# Nanobody design review: a C2 domain-containing protein

The target is a C2 domain-containing protein from Mesangiospermae.

Target sequence: MENLLGLLRIHVHRGVNLAVRDVRSSDPYVVIKMGKQKLKTRVVKKNINPEWNEDLTLSVADPSLPIKIFVFDKDTFSLDDKMGDAEFEIGSFLEALKMRLEGLPNGTIISRVQPNRQNCLAEESCIIWTDGKAVQNMVLRLRNVESGEVELQLQWIDIPGSRGL

Starting nanobody sequence: QVQLVESGGGLVQPGGSLRLSCAASGFPLSGYSFIWVRQAPGKGPEWIAYIDEKGRIIRDDSTKGRFTISRDNAKNTLYLQMTSLKPEDTALYYCARVSDFGSSFDYRGPGTQVTVSS

Here is the predicted structure of the unmutated complex.
């Protein structure tokens, strides 16, 4: 029996002020890892403010595993250049989902997660009620790079027959 | 009007194969992700596989690779290819669309019955 809690859908919205790695720009894409899972977005060519607007979905059995984000510049003839990385945990998001709220107006803030020295948040990350469901918006400041942020949204998919939250 | 309608079920002998279809109408399949679920009488629902809008698949290991989900956006249809069927696979099979912000299924079909006789 699989010990699946559910699926985490990560909407990778955009990069902001990403590092330049090519002569004129960069060709950025995002890699997301959780445990042994690895997913990547499409490449956006010649843009340091790319809008991926792509959903990457992870299966979640152990919610304590961190989710790691890497940004790369696509290179046709050599290894792709690193454009920074970040990580986050989903504990606060899952706790908000366990409250099983209903009937709230769109935009209601359920919880706020503050940036600190131990996380990669560039600003306050809100868990909000949107269209009958809780979502979490995040802006992550990339590490190991001179500039760049990634904006994403967390969504949770309850799976019939799974362990559940 | 948004609809999902499954077909392709029926009576099949153990070891047989079936291909289930989930025809979508009222919206383009290409913009959405989907799940196949089955439910046997007197049992809770059991998920089979999830497919995103780009065709990436997450599947439950309980079917041990016997079932393959796919999508054909040109025909506006999802498929579930089932092989090596066993009596324990007897259930109502249905597809469901994941809502725009996730966390729920906003439309599901009535399902198609698969019966595997021992």
């Amino acid at each position: 029996m699989e010990n699946l809690l559910g699926l985490l859908r990560i909407h990778v919205h955009r990069g902001v002020n990403l590092a330049v790695r090519d002569v004129r720009s960069s060709d950025p894409y995002v890699v997301i890892k959780m445990g042994k899972q690895k997913l990547k977005t499409r490449v956006v060519k010649k843009n340091i403010n790319p809008e991926w607007n792509e959903d990457l979905t992870l299966s979640v059995a152990d919610p304590s595993l961190p989710i790691k984000i890497f940004v790369f510049d696509k290179d046709t003839f050599s290894l792709d250049d690193k454009m920074g990385d970040a990580e986050f945990e989903i504990g606060s998001f899952l706790e908000a989902l366990k409250m099983r709220l209903e009937g709230l107006p769109n935009g209601t803030i359920i919880s706020r997660v503050q940036p600190n020295r131990q996380n990669c948040l560039a600003e306050e990350s809100c868990i909000i009620w949107t269209d009958g469901k809780a979502v979490q918006n995040m802006v992550l400041r990339l590490r190991n790079v001179e500039s760049g942020e990634v904006e994403l949204q967390l969504q949770w998919i309850d799976i019939p027959g799974s362990r559940g939250l | 009007q948004v609809q999902l309608v499954e077909s392709g079920g029926g009576l099949v002998q153990p070891g047989g194969s079936l291909r289930l279809s989930c025809a979508a109408s009222g919206f383009p399949l290409s913009g959405y992700s989907f799940i196949w679920v089955r439910q046997a009488p007197g049992k809770g629902p059991e998920w089979i596989a999830y497919i995103d809008e780009k065709g990436r698949i997450i599947r439950d290991d309980s079917t041990k690779g016997r079932f393959t989900i796919s999508r054909d956006n040109a025909k506006n249809t999802l498929y579930l290819q089932m092989t090596s069927l066993k009596p324990e696979d007897t259930a109502l099979y249905y597809c469901a669309r994941v809502s725009d912000f996730g966390s729920s299924f906003d439309y599901r079909g009535p399902g198609t019955q698969v019966t595997v006789s021992s």

All structures and binding effects described here come from computation, and none has been measured.

## Y50→W + S99→R

After Y50→W + S99→R, the binder is predicted to bind far more loosely than the starting design, the first incumbent. In the incumbent, CDR2 residue Y50 rests against target L7, T57 and I157 and hydrogen-bonds to T57, while S99 in CDR3 grazes target R9. The mutant cannot be placed reliably. Tryptophan may crowd the strands and arginine may repel target R9, but neither replacement is isolated.

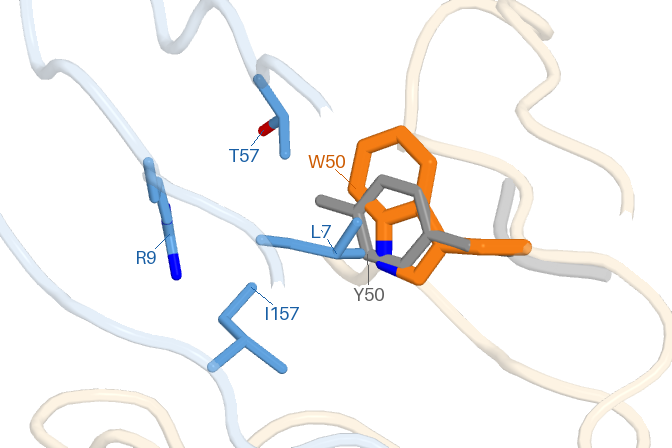
Y50→W beside target L7, R9, T57 and I157, with the old side chain gray, the new one orange and target residues blue. Throughout, dashed lines are the polar contacts of just the one model drawn; some don't hold up in repeat predictions, and the text doesn't count them.

## R56→N + I58→L + F101→H

The takeaway for R56→N + I58→L + F101→H is that predicted binding deteriorates sharply. In the incumbent's CDR2, R56 forms a salt bridge with target E54 and a hydrogen bond to the target K40 backbone, and I58 lies against target L7 and T57. F101 in CDR3 meets target T130 and V135. No dependable structure shows which contacts the mutant loses.

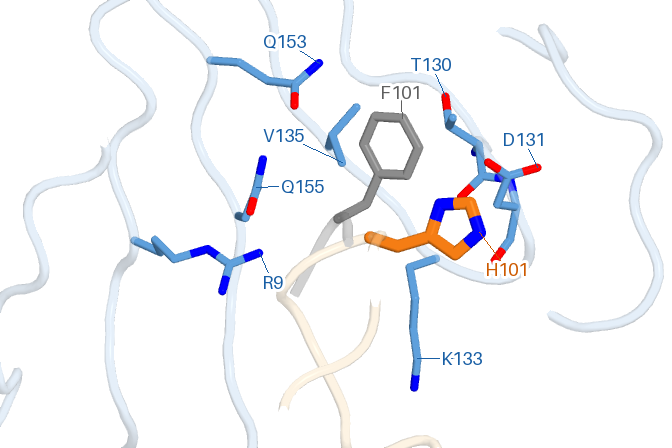
F101→H laid onto the earlier design's pose, near target T130, D131, K133 and V135.

## V98→L + S103→N

As a result of V98→L + S103→N, computed affinity increases, and this mutant becomes the incumbent. Both CDR3 positions keep their side-chain partners, L98 against target I157 and N103 against target K133. The backbone hydrogen bond from binder position 103 moves from target W156 to D158. Binder F101 gains a backbone hydrogen bond to target K133, while binder Y50 loses its bond to target T57. The pair may seat the loop better.

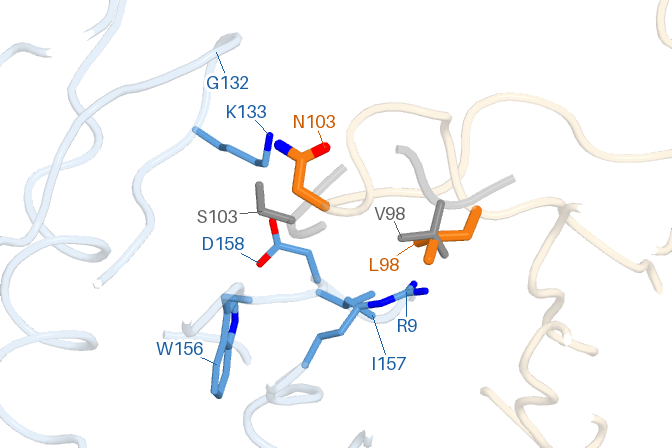
V98→L + S103→N with target K133, W156, I157 and D158.

## D52→F + I58→W + N103→W

With D52→F + I58→W + N103→W included, the binder is expected to fall far behind the incumbent. Binder D52 in CDR2 only brushes target D55, but binder I58 and N103 already sit against the target. Large aromatics may not fit here, though the mutant's placement is too uncertain to confirm it.

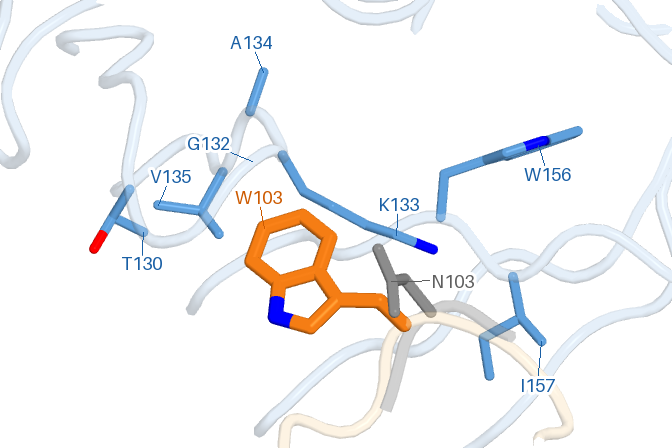
N103→W with target G132, K133, W156 and I157.

## G102→L + F105→L

After G102→L + F105→L, modelled binding is much looser, with no trustworthy arrangement of the complex. In the incumbent's CDR3, G102 skims target Q155, W156 and I157, and F105 covers target I157, I159 and P160. Leucine could crowd the first site or cover the second, hydrophobic one less fully.

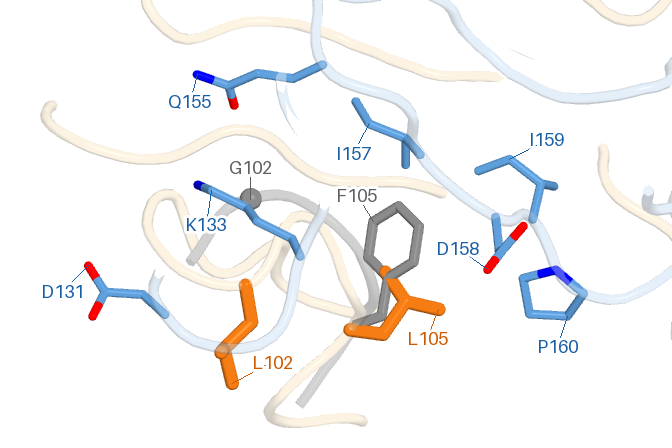
G102→L + F105→L with target Q155, I157, I159 and P160.

## R56→Q + F105→A

For R56→Q + F105→A, the takeaway is a steep deterioration in predicted binding. Glutamine lacks the charge for binder R56's salt bridge to target E54, and alanine removes the ring lying over target I157, I159 and P160. The mutant finds no convincing position, and this comparison cannot separate the two effects.

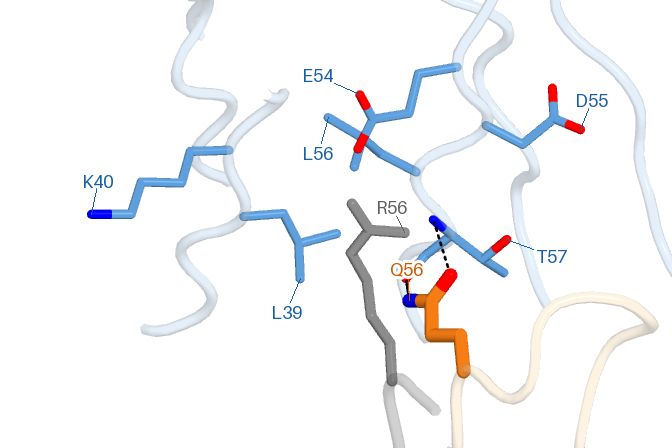
R56→Q with target K40, E54, L56 and T57.

## Y50→R + L98→F

As a result of Y50→R + L98→F, predicted affinity drops greatly. Binder Y50 and L98 both contact target I157, and Y50 also reaches target L7. Arginine would bring charge to this nonpolar patch, near target R9, and phenylalanine may be too bulky. Without a reliable complex, both remain inferences.

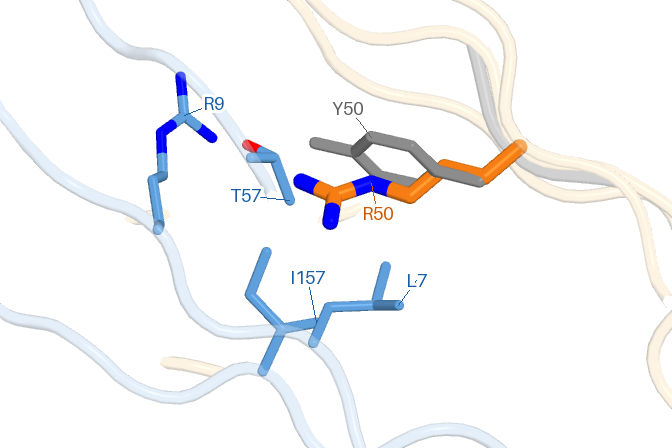
Y50→R laid onto the earlier design's pose, with target L7, R9, T57 and I157.

## R56→Q + F101→T

As long as R56→Q + F101→T is included, the binder is expected to outbind the incumbent, so both replacements carry forward. Binder Q56 trades arginine's contacts with target K40, E54 and L56 for a hydrogen bond to the target T57 backbone. The smaller binder T101 keeps the backbone hydrogen bond to target K133. Binder E53 also no longer sits close to the like-charged target D55, which may help.

Since R56→Q is tolerated here, F105→A is the likelier cause of the earlier loss with R56→Q + F105→A.

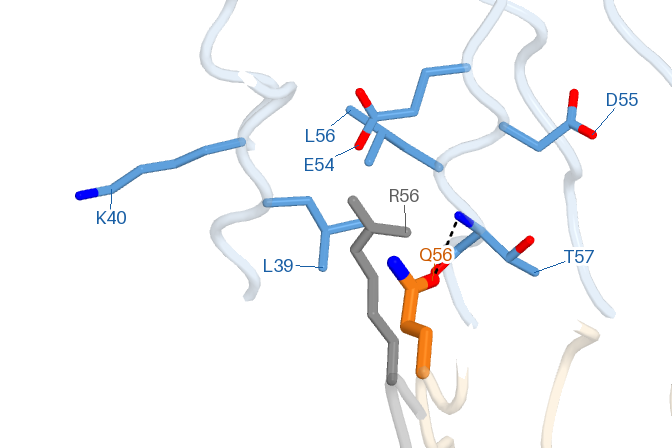
R56→Q with target L39, K40, E54, D55, L56 and T57.

## E53→R + G102→T + S104→K

After E53→R + G102→T + S104→K, the binder is predicted to bind about as before, and the incumbent stays. The charge reversal in CDR2 swaps a salt bridge with target R9 for one with target D55. In CDR3, T102 lightly contacts target D131 and K133, and K104 just reaches target E102. Binder N103 gains hydrogen bonds to target R9 and Q155 but loses its backbone bond to target D158. These exchanges appear to cancel.

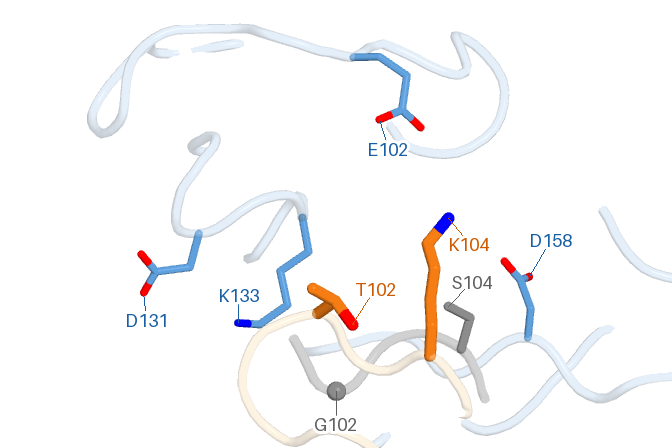
G102→T + S104→K with target E102, D131, K133 and D158.

## E53→R + G102→T

The takeaway for E53→R + G102→T is that computed binding deteriorates. Binder R53 again pairs with target D55, and binder T102 only grazes target K133. Framework V37 loses contact with target P160, and binder Y50 with target I157. Comparison with the previous mutant suggests that S104→K helps in this setting, although its faint contact does not explain why.

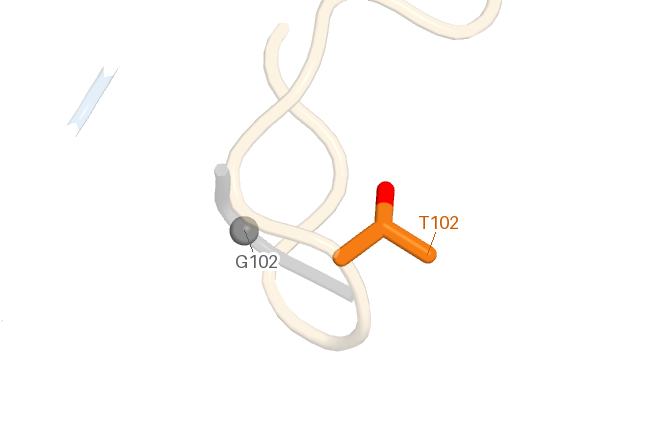
G102→T, with no target residue close enough to be drawn.

## D52→E + E53→R + G102→T

As a result of D52→E + E53→R + G102→T, predicted affinity increases, and all three enter the incumbent. Only D52→E distinguishes this mutant from the previous one, so it earns the credit in this background.

Where aspartate hardly reaches the target, glutamate forms a salt bridge with target R9 and both hydrogen-bonds to and rests against target T57. Its extra methylene probably supplies the reach, and its charge may offset binder R53 lying near target R9 while pairing with target D55. Binder T102 now settles against target G132.

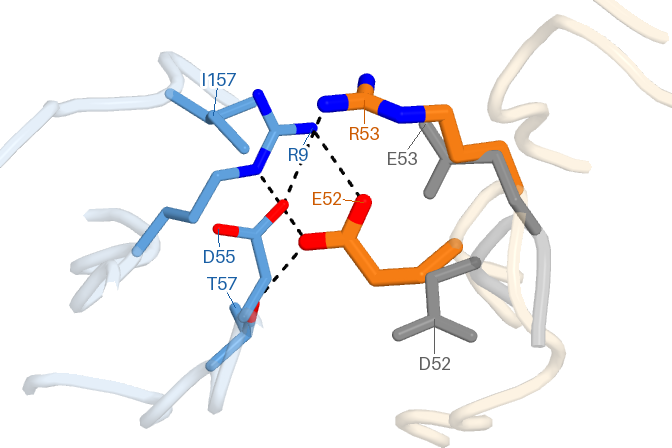
D52→E + E53→R with target R9, D55, T57 and I157.

## Y50→F + E52→D + F105→E

With Y50→F + E52→D + F105→E included, the binder is expected to trail the incumbent by a wide margin. Binder F50 contacts target L7 and I157 but lacks the hydroxyl to bond with target R9, and the shorter D52 loses glutamate's salt bridge and hydrogen bond. Binder E105 keeps only a glancing contact with target P160, probably because a carboxylate suits that hydrophobic patch poorly.

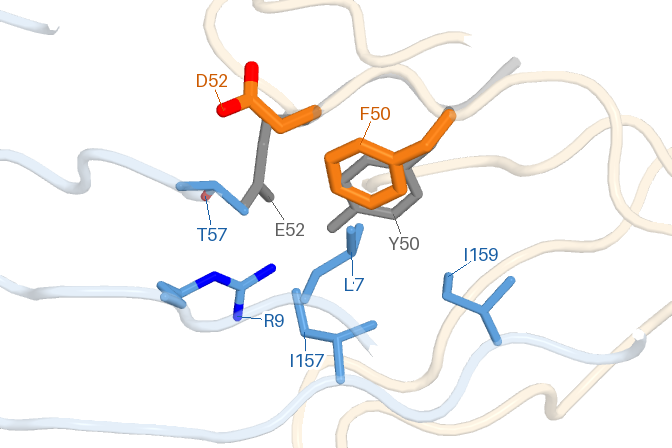
Y50→F + E52→D with target L7, R9, T57, I157 and I159.

## E52→S + Q56→Y

After E52→S + Q56→Y, the binder is predicted to bind much more loosely. Serine makes no lasting contact, giving up target R9 and T57. Tyrosine leans on target L39 in place of glutamine's bond to the target T57 backbone. Binder D100 picks up a salt bridge with target R9, apparently too little to compensate.

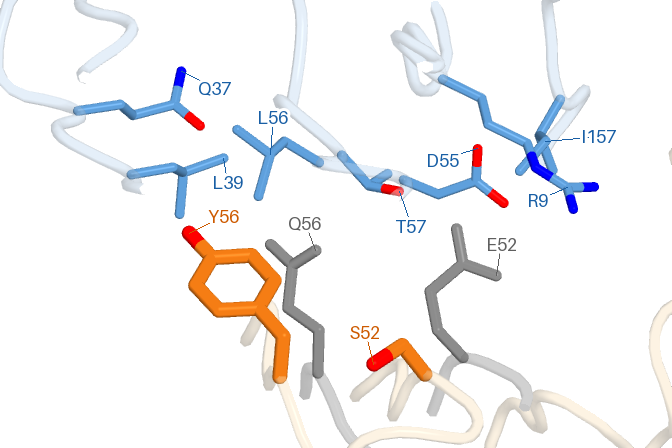
E52→S + Q56→Y with target R9, L39, D55 and T57.

## L98→I + T101→F

For L98→I + T101→F, the takeaway is that modelled binding deteriorates severely. Isoleucine, which branches closer to the backbone, nearly loses leucine's contact with target I157, and binder F105 loses target I159. Binder F101 keeps threonine's contacts with target D131 and K133. Poorer hydrophobic packing may contribute, but the contacts do not fully explain so large a loss.

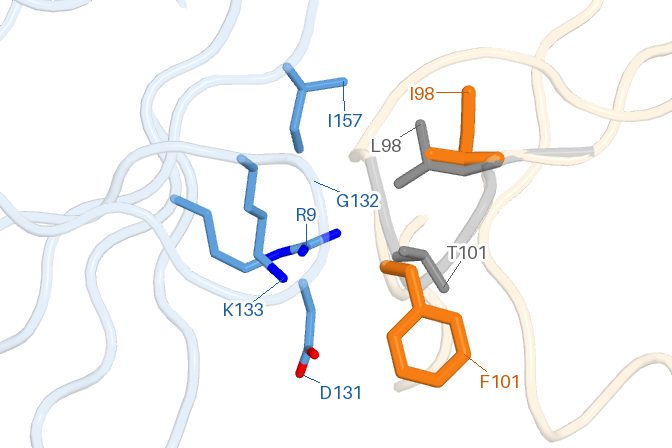
L98→I + T101→F with target D131, G132, K133 and I157.

## E52→D + T101→F

As a result of E52→D + T101→F, computed affinity decreases sharply. Binder D52 keeps the charge yet loses target R9 and T57, again suggesting that length matters. Binder F101 retains the backbone bond to target K133 but not the contact with target D131, so it may share responsibility.

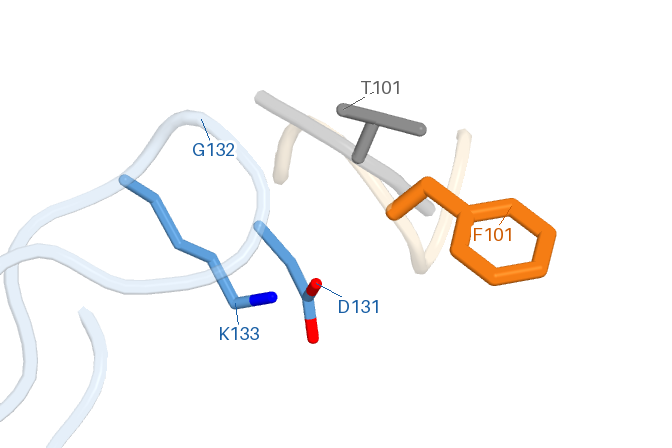
T101→F with target D131, G132 and K133.

## E52→D + F105→A

As long as E52→D + F105→A is included, the binder is predicted to underperform the incumbent badly. Binder D52 again disengages, and binder R53 loses its salt bridge with target D55. Alanine still meets target P160 but leaves I157 and I159. Both the polar and the hydrophobic parts of the interface appear weakened.

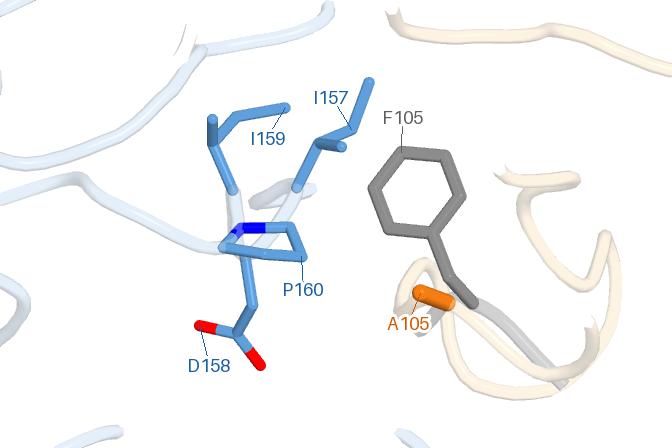
F105→A with target I157, D158, I159 and P160.

## Y50→M + R53→Q

After Y50→M + R53→Q, the binder is expected to bind much as before, and the incumbent stays. Methionine only skims target L7 and loses tyrosine's hydrogen bond to target R9. Glutamine gives up the salt bridge with target D55 but also removes a positive charge near target R9, which may balance the losses.

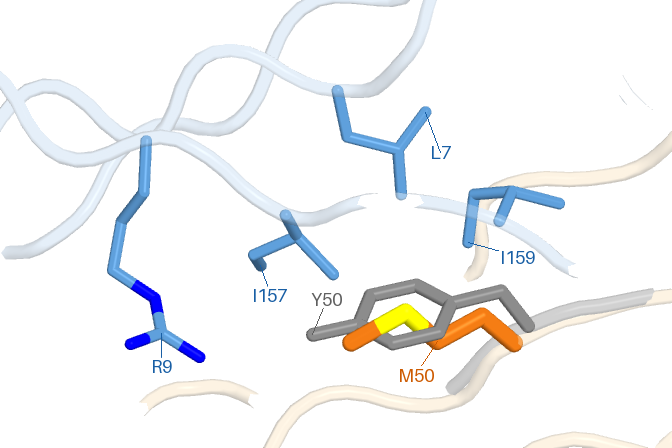
Y50→M with target L7, R9, I157 and I159.

## R53→P + Q56→E

The takeaway for R53→P + Q56→E is that predicted binding deteriorates greatly. Neither new residue holds a steady contact, so their links to target D55 and T57 disappear. The previous mutant tolerates losing that salt bridge, which points to other causes: proline may distort CDR2, or glutamate may be repelled by target E54 and D55.

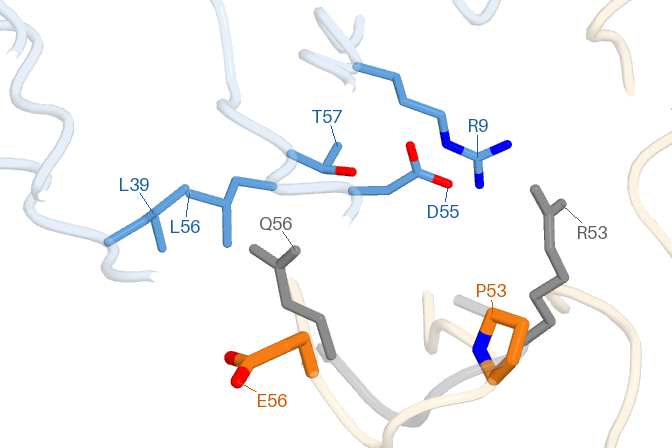
R53→P + Q56→E with target R9, L39, D55, L56 and T57.

## D52→E + E53→R + R56→Q + V98→L + F101→T + G102→T + S103→N

The best design carries these replacements. It is predicted to bind far better than the starting nanobody, and its interface is modelled with confidence.

Final sequence: QVQLVESGGGLVQPGGSLRLSCAASGFPLSGYSFIWVRQAPGKGPEWIAYIERKGQIIRDDSTKGRFTISRDNAKNTLYLQMTSLKPEDTALYYCARLSDTTNSFDYRGPGTQVTVSS

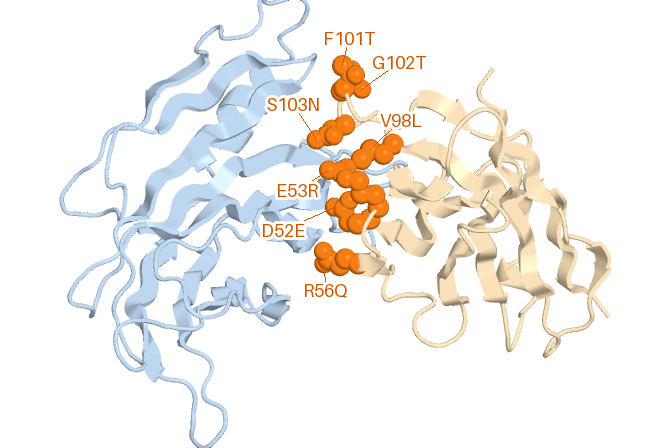
The whole final complex, with the target pale blue, the binder pale orange and side chains that differ from the start as orange spheres.

## What this target wants from a binder

The predictions favor hydrophobic cover over target I157, I159 and P160, supplied by binder L98 and F105 alongside the unaltered I35, V37 and W47. Every mutant that replaces L98 or F105 fares far worse, as does every one that replaces binder I58 over target L7 and T57, though always in company with other replacements.

The clearest polar preference is glutamate at binder position 52, long enough to engage both target R9 and T57. Neutral Q56 adds a bond to the target T57 backbone. In CDR3, the predictions favor the modestly sized polar residues T101, T102 and N103 along target D131 to K133, although none is tested alone. Binder positions 50 and 53 allow some latitude, accepting methionine and glutamine together.

The predictions argue against shortening binder E52, shrinking or charging F105, and placing bulky aromatics at binder positions 52, 58, 98, 101 or 103. Combinations with tryptophan or arginine at 50, or with proline at 53 plus glutamate at 56, are also disfavored.